# Fitting a nanobody to an acidic and hydrophobic site on VapC

This site on ribonuclease VapC poses a problem of mixed chemistry. Hydrophobic side chains, which favor burial, lie among acidic ones, which are costly to take out of water, and a binder must accommodate both. Every structure and binding verdict here comes from computation, with no experiment behind it.

Target sequence: MFIDACVIVSIITGEETAPAYDSAMAVSDAAFTSPLAAFEAIIVLSRPDHLACSFKEAEALVVDWLAERHIELREPSLPFEVLSHAVAVAQRHGVGKRRLSSFDCFHYAHARAAGEPMLTLDRLLRETDMETLPA

Starting nanobody: EVQLLESGGGLVQPGGSLRLSCAASGFTFSRFGMSWVRQAPGKGPEWVSGIIPASGFTYYADSVKGRFTISRDNSKNTLYLQMNSLRAEDTAVYYCAKNVFRGGVRKSDYRGQGTLVTVSS

Modelled complex:
């Protein structure tokens, strides 16, 4: 399953959603994420309204967490397919007032190209045709 | 139901020390980020310090950095705030919160009665 950036942030900081994410991960033998999703988590953690830490401190937290949880940091094996999926979901859901971010379009595309569900409670991603966990 | 019970406040001279405690129940304490928030008389709430669930990452408002130390004992479901070199401006009611984030202190995040700290000569 593909691990969304919001999962990384939720578990590291102990948000209300963290137990649901932990439970879903416990039943999977293979979890992976992307450098882009890890970078998004680093940005969010560093914000003044989150941990207000340096990017280097946030990077250490994220990298250590990925290692502790045995989560693979994976580059897309099919970059043109990933681009095609990102464009398609941006056309459907990336325009308007309530739109998927550019990050989310690529997270969607990476999970789609891998043929894997996404672990996320993000409402906009769950409104797409993506298979999302927890169900 | 989530319960947070603060204790350890009192009257102390400037430069003195106090240790606050927060007994938590009704949730899996070890899985949540925690923080201290204070409210001085006639003022809005001010975030003071936060601690994440995992090992030892702590952070502080600039006004208390170097003087205050947040800690947790997950085996006792207890959050602590060691306050050293206390100043008159530290006088406030102190609350613990089930939220590690500096921004946006919400009422649902802190629900105890608080503990009063008075710093006076």
């Amino acid at each position: 399953m593909f691990i969304d950036a919001c999962v990384i942030v939720s578990i590291i900081t102990g948000e209300e959603t963290a137990p649901a994410y932990d439970s879903a991960m416990a039943v999977s033998d293979a979890a992976f994420t992307s450098p882009l999703a890890a970078f998004e988590a680093i940005i969010v953690l560093s914000r003044p309204d989150h941990l207000a830490c340096s990017f280097k401190e946030a990077e250490a937290l994220v990298v250590d967490w990925l290692a502790e949880r045995h989560i693979e940091l994976r580059e897309p094996s099919l970059p043109f397919e990933v681009l095609s999926h990102a464009v398609a979901v941006a056309q459907r859901h990336g325009v308007g007032k309530r739109r998927l971010s550019s990050f989310d379009c690529f997270h969607y595309a990476h999970a789609r190209a891998a043929g894997e569900p996404m672990l996320t409670l993000d409402r906009l991603l769950r409104e797409t045709d993506m298979e999302t966990l927890p169900a | 139901e989530v319960q947070l019970l603060e204790s350890g406040g009192g009257l102390v001279q400037p430069g003195g020390s106090l240790r606050l405690s927060c007994a938590a129940s009704g949730f899996t304490f070890s899985r949540f980020g925690m923080s201290w928030v204070r409210q001085a008389p006639g003022k809005g709430p001010e975030w003071v310090s936060g601690i994440i669930p995992a090992s030892g990452f702590t952070y502080y408002a600039d006004s208390v950095k170097g003087r205050f130390t947040i800690s947790r004992d997950n085996s006792k479901n207890t959050l602590y705030l060691q306050m050293n070199s206390l100043r008159a401006e530290d006088t406030a009611v102190y609350y613990c919160a089930k939220n590690v984030f500096r921004g946006g202190v919400r009422k649902s995040d802190y629900r105890g009665q608080g503990t009063l700290v008075t710093v006076s000569s």

Numbering runs sequentially along each chain rather than by an antibody scheme. The site includes the target's I12 and T13 in a helix, loops at G14–E16 and P48–C53, and a helical stretch carrying L61 and D64. Each design changes the nanobody and is compared with the baseline, the best design so far.

## I52P

What does I52P do in CDR2?

Prediction: The modelled interaction gets weaker, and the change is dropped. The binder's I52 rests against the target's T13 and L51, whereas the proline variant cannot be placed reliably. Proline probably offers too little hydrophobic reach, and it may also distort the backbone.

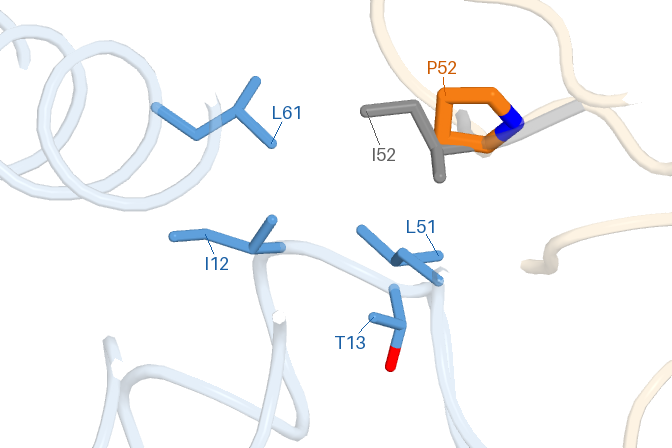
I52P overlaid on the earlier pose, with the old side chain gray, the new one orange and target residues I12, T13, L51 and L61 blue. Only one of the repeated predictions is pictured each time, with dashes for its possible hydrogen bonds; the text follows the consensus of the predictions, so the two can differ.

## G33N

How does G33N, which adds a side chain in CDR1, fare?

Prediction: It scores about level with the baseline, so glycine stays. G33 makes backbone-to-backbone hydrogen bonds with the target's T13 and G14, which asparagine only grazes. A new contact between the binder's A54 and target I12 may offset the loss.

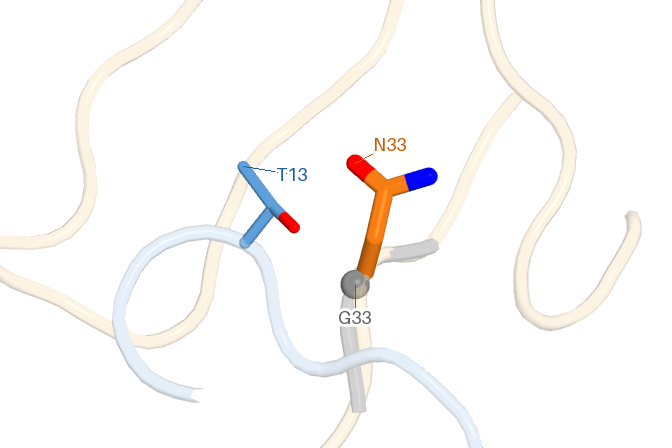
G33N beside the target's T13.

## R31T

What follows when R31T removes a charge from CDR1?

Prediction: The design is predicted to bind better and becomes the baseline. Both arginine and threonine only brush the target's G14, so the contacts do not explain the gain.

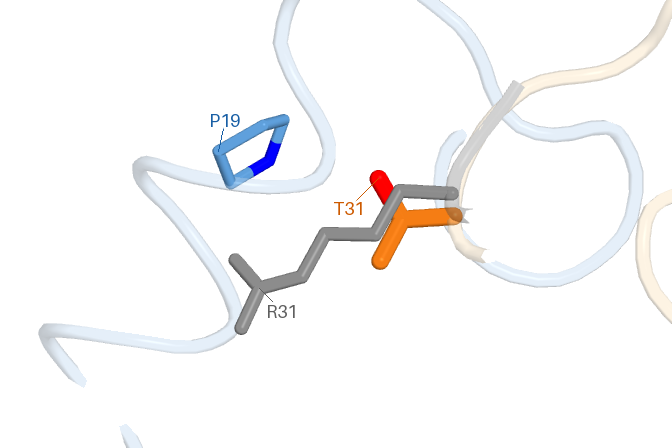
R31T shown with the target's P19.

## S55R

What is the effect of a long, basic side chain in CDR2, through S55R?

Prediction: The modelled interaction gets stronger, and R55 is carried forward with T31. Serine has no consistent partner, but arginine lies against the target's D64 and forms a salt bridge with it. Its reach and charge plausibly suit this acidic helix. Elsewhere, the binder's A54 gains contact with target I12, and its N99 hydrogen-bonds to target E16.

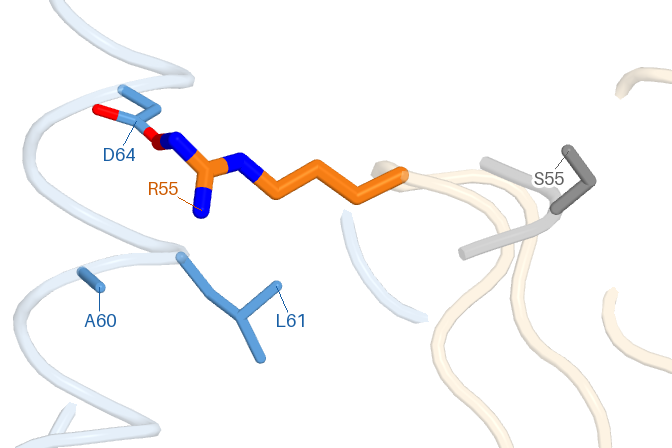
S55R near target A60, L61 and D64, with the old binder overlaid on the new pose.

## A54R and V100G

How do A54R in CDR2 and V100G in CDR3 perform together?

Prediction: The pair scores far below the baseline, and neither is kept. Where A54 touches only the target's I12, arginine also reaches L61, D64 and W65 and forms a salt bridge with E68. However, the binder's R55, F57 and N99 lose their packing against D64, L51 and E15, respectively. Position 100 has no stable contact before or after, although the binder's R102 gains a backbone hydrogen bond with target H50. R54 may crowd its neighbors, but this design cannot separate the two changes.

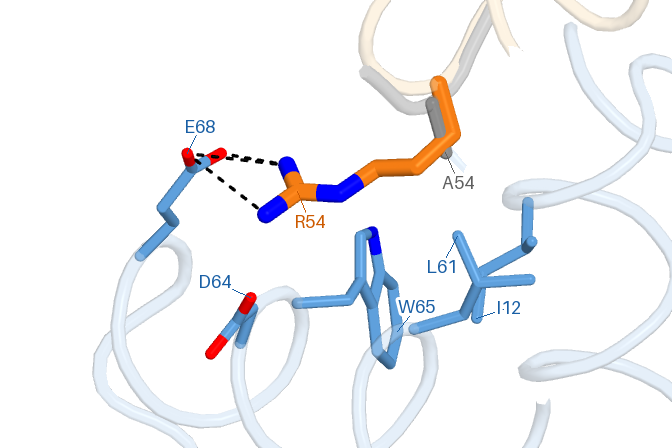
A54R among the target's I12, L61, D64, W65 and E68.

## F101H

What happens when F101H exchanges one ring for another in CDR3?

Prediction: The change is predicted to be very harmful, so F101 remains. Phenylalanine lies against the target's T13, E15 and H50. Histidine keeps T13 and H50 and hydrogen-bonds to E15, while the binder's N99 loses its bond to E16. The new polar contact seems a poor substitute for a larger, nonpolar face.

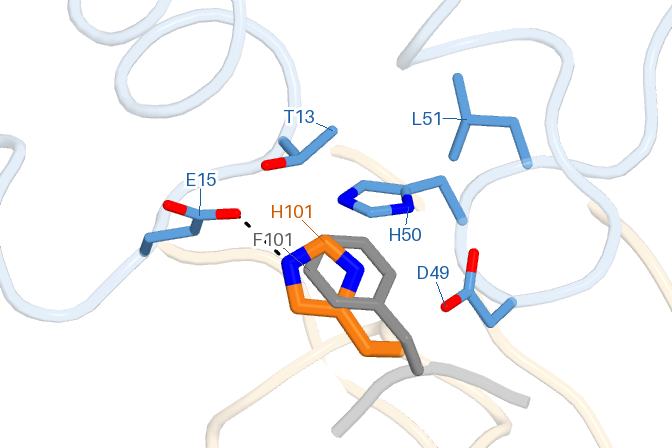
F101H with target T13, E15, D49, H50 and L51.

## N99L

How does the interface respond to N99L in CDR3?

Prediction: The change is predicted to be harmless, but brings no gain and is not adopted. Asparagine touches the target's E15 and hydrogen-bonds to E16, whereas leucine leans on T13 and E15. Among other shifts, the binder's F101 trades E15 for D49. Added packing may compensate for the missing hydrogen bond.

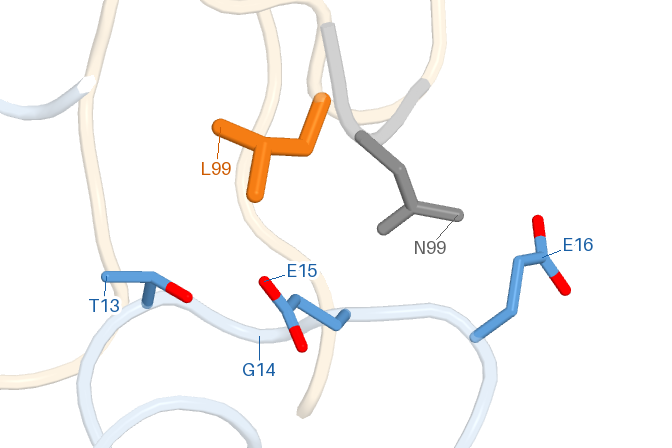
N99L beside target T13, G14, E15 and E16.

## F57L

Where does F57L, an aromatic-to-aliphatic change in CDR2, rank?

Prediction: It scores far below the baseline, which keeps F57. Phenylalanine spans the target's L51 and L61, but leucine reaches only L61. The binder's N99 also loses E15 and E16, though its V100 gains T13. The ring's breadth probably matters for joining the two target leucines.

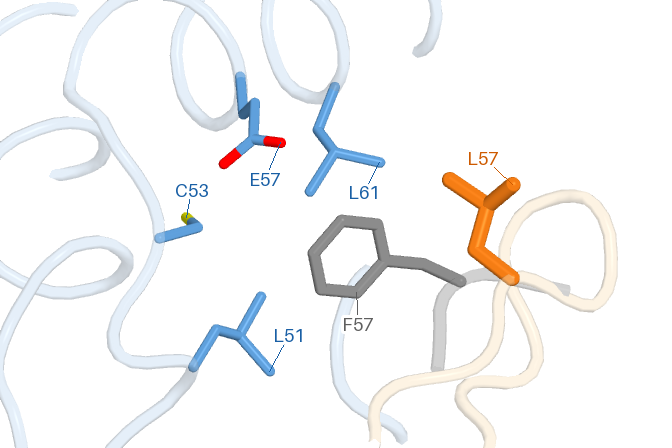
F57L with the target's L51, C53, E57 and L61.

## F32Y

What comes of adding a hydroxyl in CDR1 with F32Y?

Prediction: The design is predicted to bind worse and is set aside. Both rings sit against the target's E15, E16 and P19, and the binder's R55 gains contact with L61, so the contacts offer no clear cause. Partly burying the hydroxyl might carry a cost.

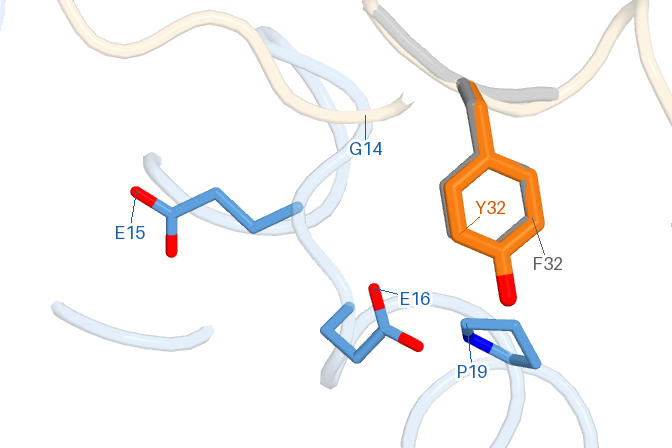
F32Y beside target G14, E15, E16 and P19.

## A54V and N99A

What results from combining A54V in CDR2 with N99A in CDR3?

Prediction: The design scores above the baseline and replaces it, adding V54 and A99 to T31 and R55. Valine keeps alanine's contact with the target's I12. A99 rests against E15 and E16, without asparagine's hydrogen bond. The binder's P53 gains I12 and its R55 gains L61, while its R102 loses D49. A closer nonpolar fit could explain the result, but neither change can be credited alone.

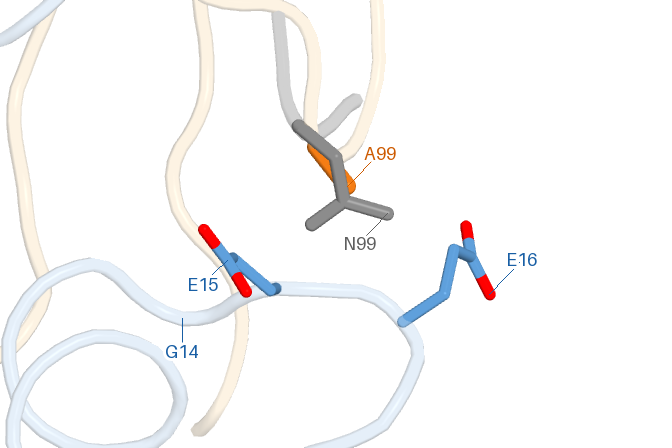
N99A with the target's G14, E15 and E16.

## F32Y and F57I

How does F32Y in CDR1 fare alongside F57I in CDR2?

Prediction: The modelled interaction gets much weaker, and the baseline stands. Of F32's target partners, E15, E16 and P19, tyrosine retains only E16. Isoleucine at 57 loses L51 and scarcely reaches L61. The salt bridge from binder K98 to target E16 also disappears. Both changes may contribute, given the earlier results at these positions.

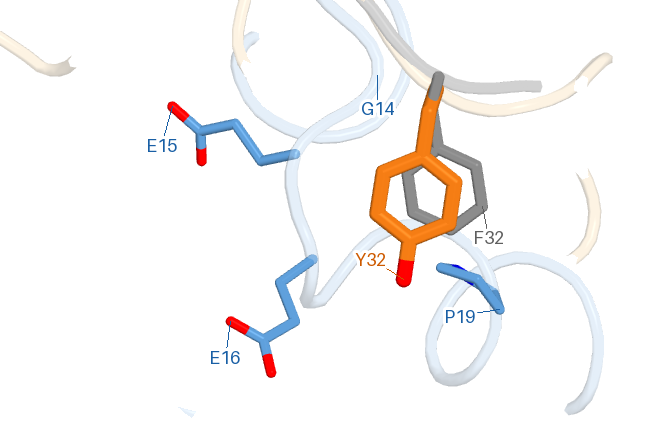
The F32Y change of this pair, near target G14, E15, E16 and P19.

## I52K

What does a positive charge in CDR2, from I52K, do?

Prediction: The design is predicted to bind far worse, so I52 stays. In the baseline, isoleucine nestles among the target's I12, T13, L51 and L61. The lysine variant has no dependable pose, but burying a charge in such nonpolar surroundings is likely to be costly.

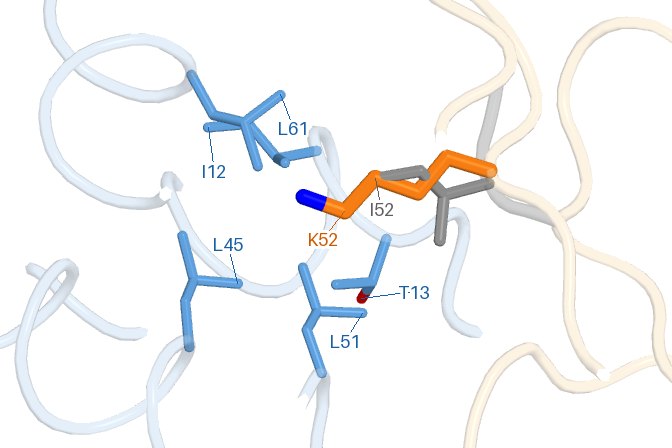
I52K superimposed on the earlier pose, among target I12, T13, L45, L51 and L61.

## F32R

How does F32R in CDR1 compare with the baseline?

Prediction: It scores far lower and is dropped. Arginine still touches the target's E15 and E16 and adds a hydrogen bond to the G14 backbone, but loses P19. The binder's K98 salt bridge and A99 contacts vanish too. Despite the nearby acids, this position appears to favor a nonpolar ring over a positive charge.

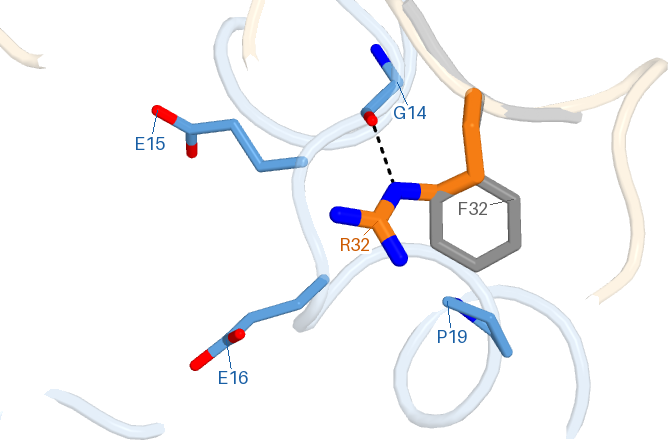
F32R alongside target G14, E15, E16 and P19.

## G33V

What is the outcome of G33V in CDR1?

Prediction: The change is predicted to be highly harmful, and glycine is retained. G33 hydrogen-bonds to the backbone of the target's T13 and G14, while the valine variant yields no trustworthy arrangement. Since asparagine is tolerated on an earlier baseline, the trouble may be valine's branching right beside the backbone.

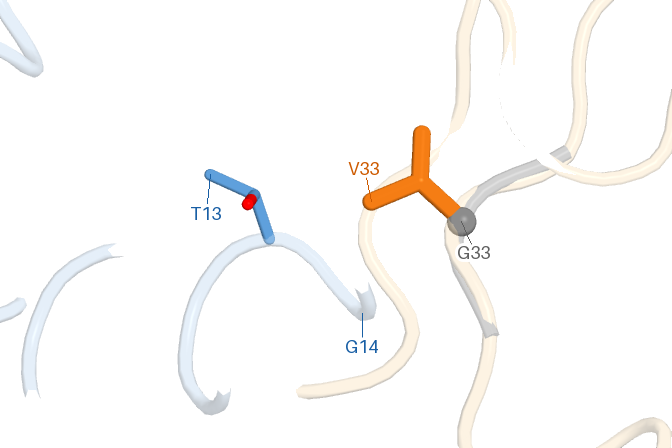
G33V placed on the earlier pose, next to target T13 and G14.

## R102N and G103I

What do R102N and G103I, neighbors in CDR3, do together?

Prediction: The modelled interaction becomes far weaker, and both are discarded. R102 skims the target's loop from P48 to A52, and asparagine skims only P48 and D49. Isoleucine presses on D49, which glycine hardly meets, but the binder's R55 loses L61 and its A99 loses E15 and E16. Lost charge or lost loop flexibility could be responsible, and the pair leaves this unresolved.

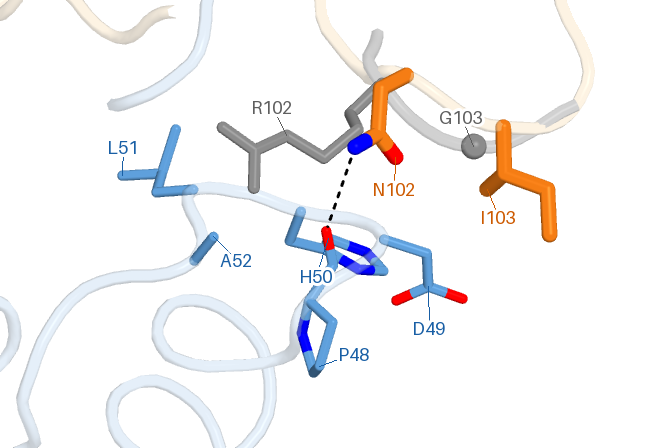
R102N and G103I by target P48, D49, H50, L51 and A52.

## P53F

What happens with P53F in CDR2?

Prediction: The design scores far below the baseline, so proline stays. P53 fits against the target's I12, T13 and G14. No pose can be assigned confidently with phenylalanine, which may be too bulky or may release a turn that proline holds in shape.

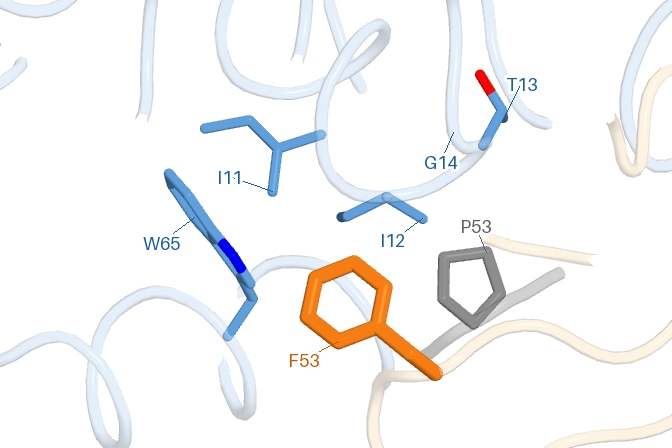
P53F overlaid on the earlier pose, with target I11, I12, T13, G14 and W65.

## V54R

How does V54R in CDR2 perform as a single change?

Prediction: It is predicted to bind much worse, and V54 is kept. Arginine trades valine's contact with the target's I12 for a salt bridge with E68. Meanwhile, the binder's I52 loses I12 and L51, and its P53 loses I12. Arginine alone thus causes a large predicted loss on this baseline, probably by pulling CDR2 off the hydrophobic patch.

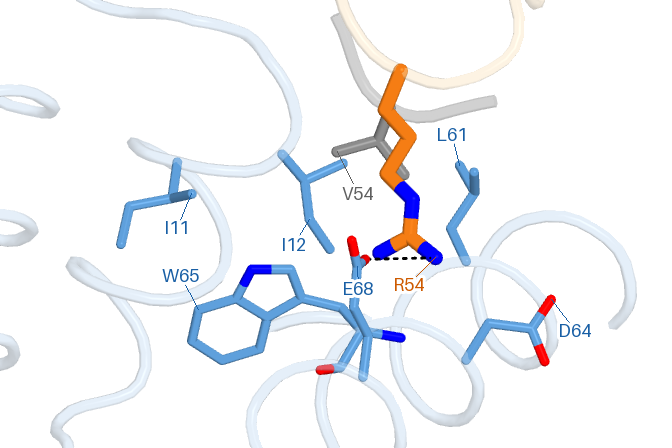
V54R among target I11, I12, L61, D64, W65 and E68.

## What this target wants from a binder

The best design carries R31T, A54V, S55R and N99A. It is predicted to bind far better than the start, and its interface is modelled with moderate confidence.

Final nanobody: EVQLLESGGGLVQPGGSLRLSCAASGFTFSTFGMSWVRQAPGKGPEWVSGIIPVRGFTYYADSVKGRFTISRDNSKNTLYLQMNSLRAEDTAVYYCAKAVFRGGVRKSDYRGQGTLVTVSS

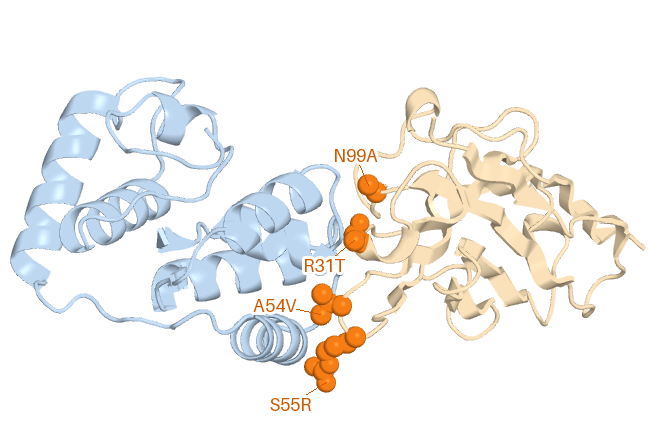
The final complex, with VapC pale blue, the nanobody pale orange and the side chains that differ from the start as orange spheres.

The predictions favor a hydrophobic CDR2 over the target's I12, T13, L51 and L61. That means isoleucine at binder position 52, proline at 53, a small nonpolar residue at 54 and phenylalanine at 57, with Y59 also resting on L51. Beside this patch, they favor arginine at 55 to pair with target D64.

Around the target's T13–E16 stretch, they favor phenylalanines at binder positions 32 and 101, while G33 supplies backbone hydrogen bonds and K98 a salt bridge to E16. Position 99 can be nonpolar, and threonine scores above arginine at 31.

They disfavor proline or lysine at 52, phenylalanine at 53, arginine at 54, valine at 33, aliphatic replacements at 57, more polar residues at 32 or 101, and R102N paired with G103I. In these models, a new salt bridge or hydrogen bond tends to pay off only when the surrounding packing survives.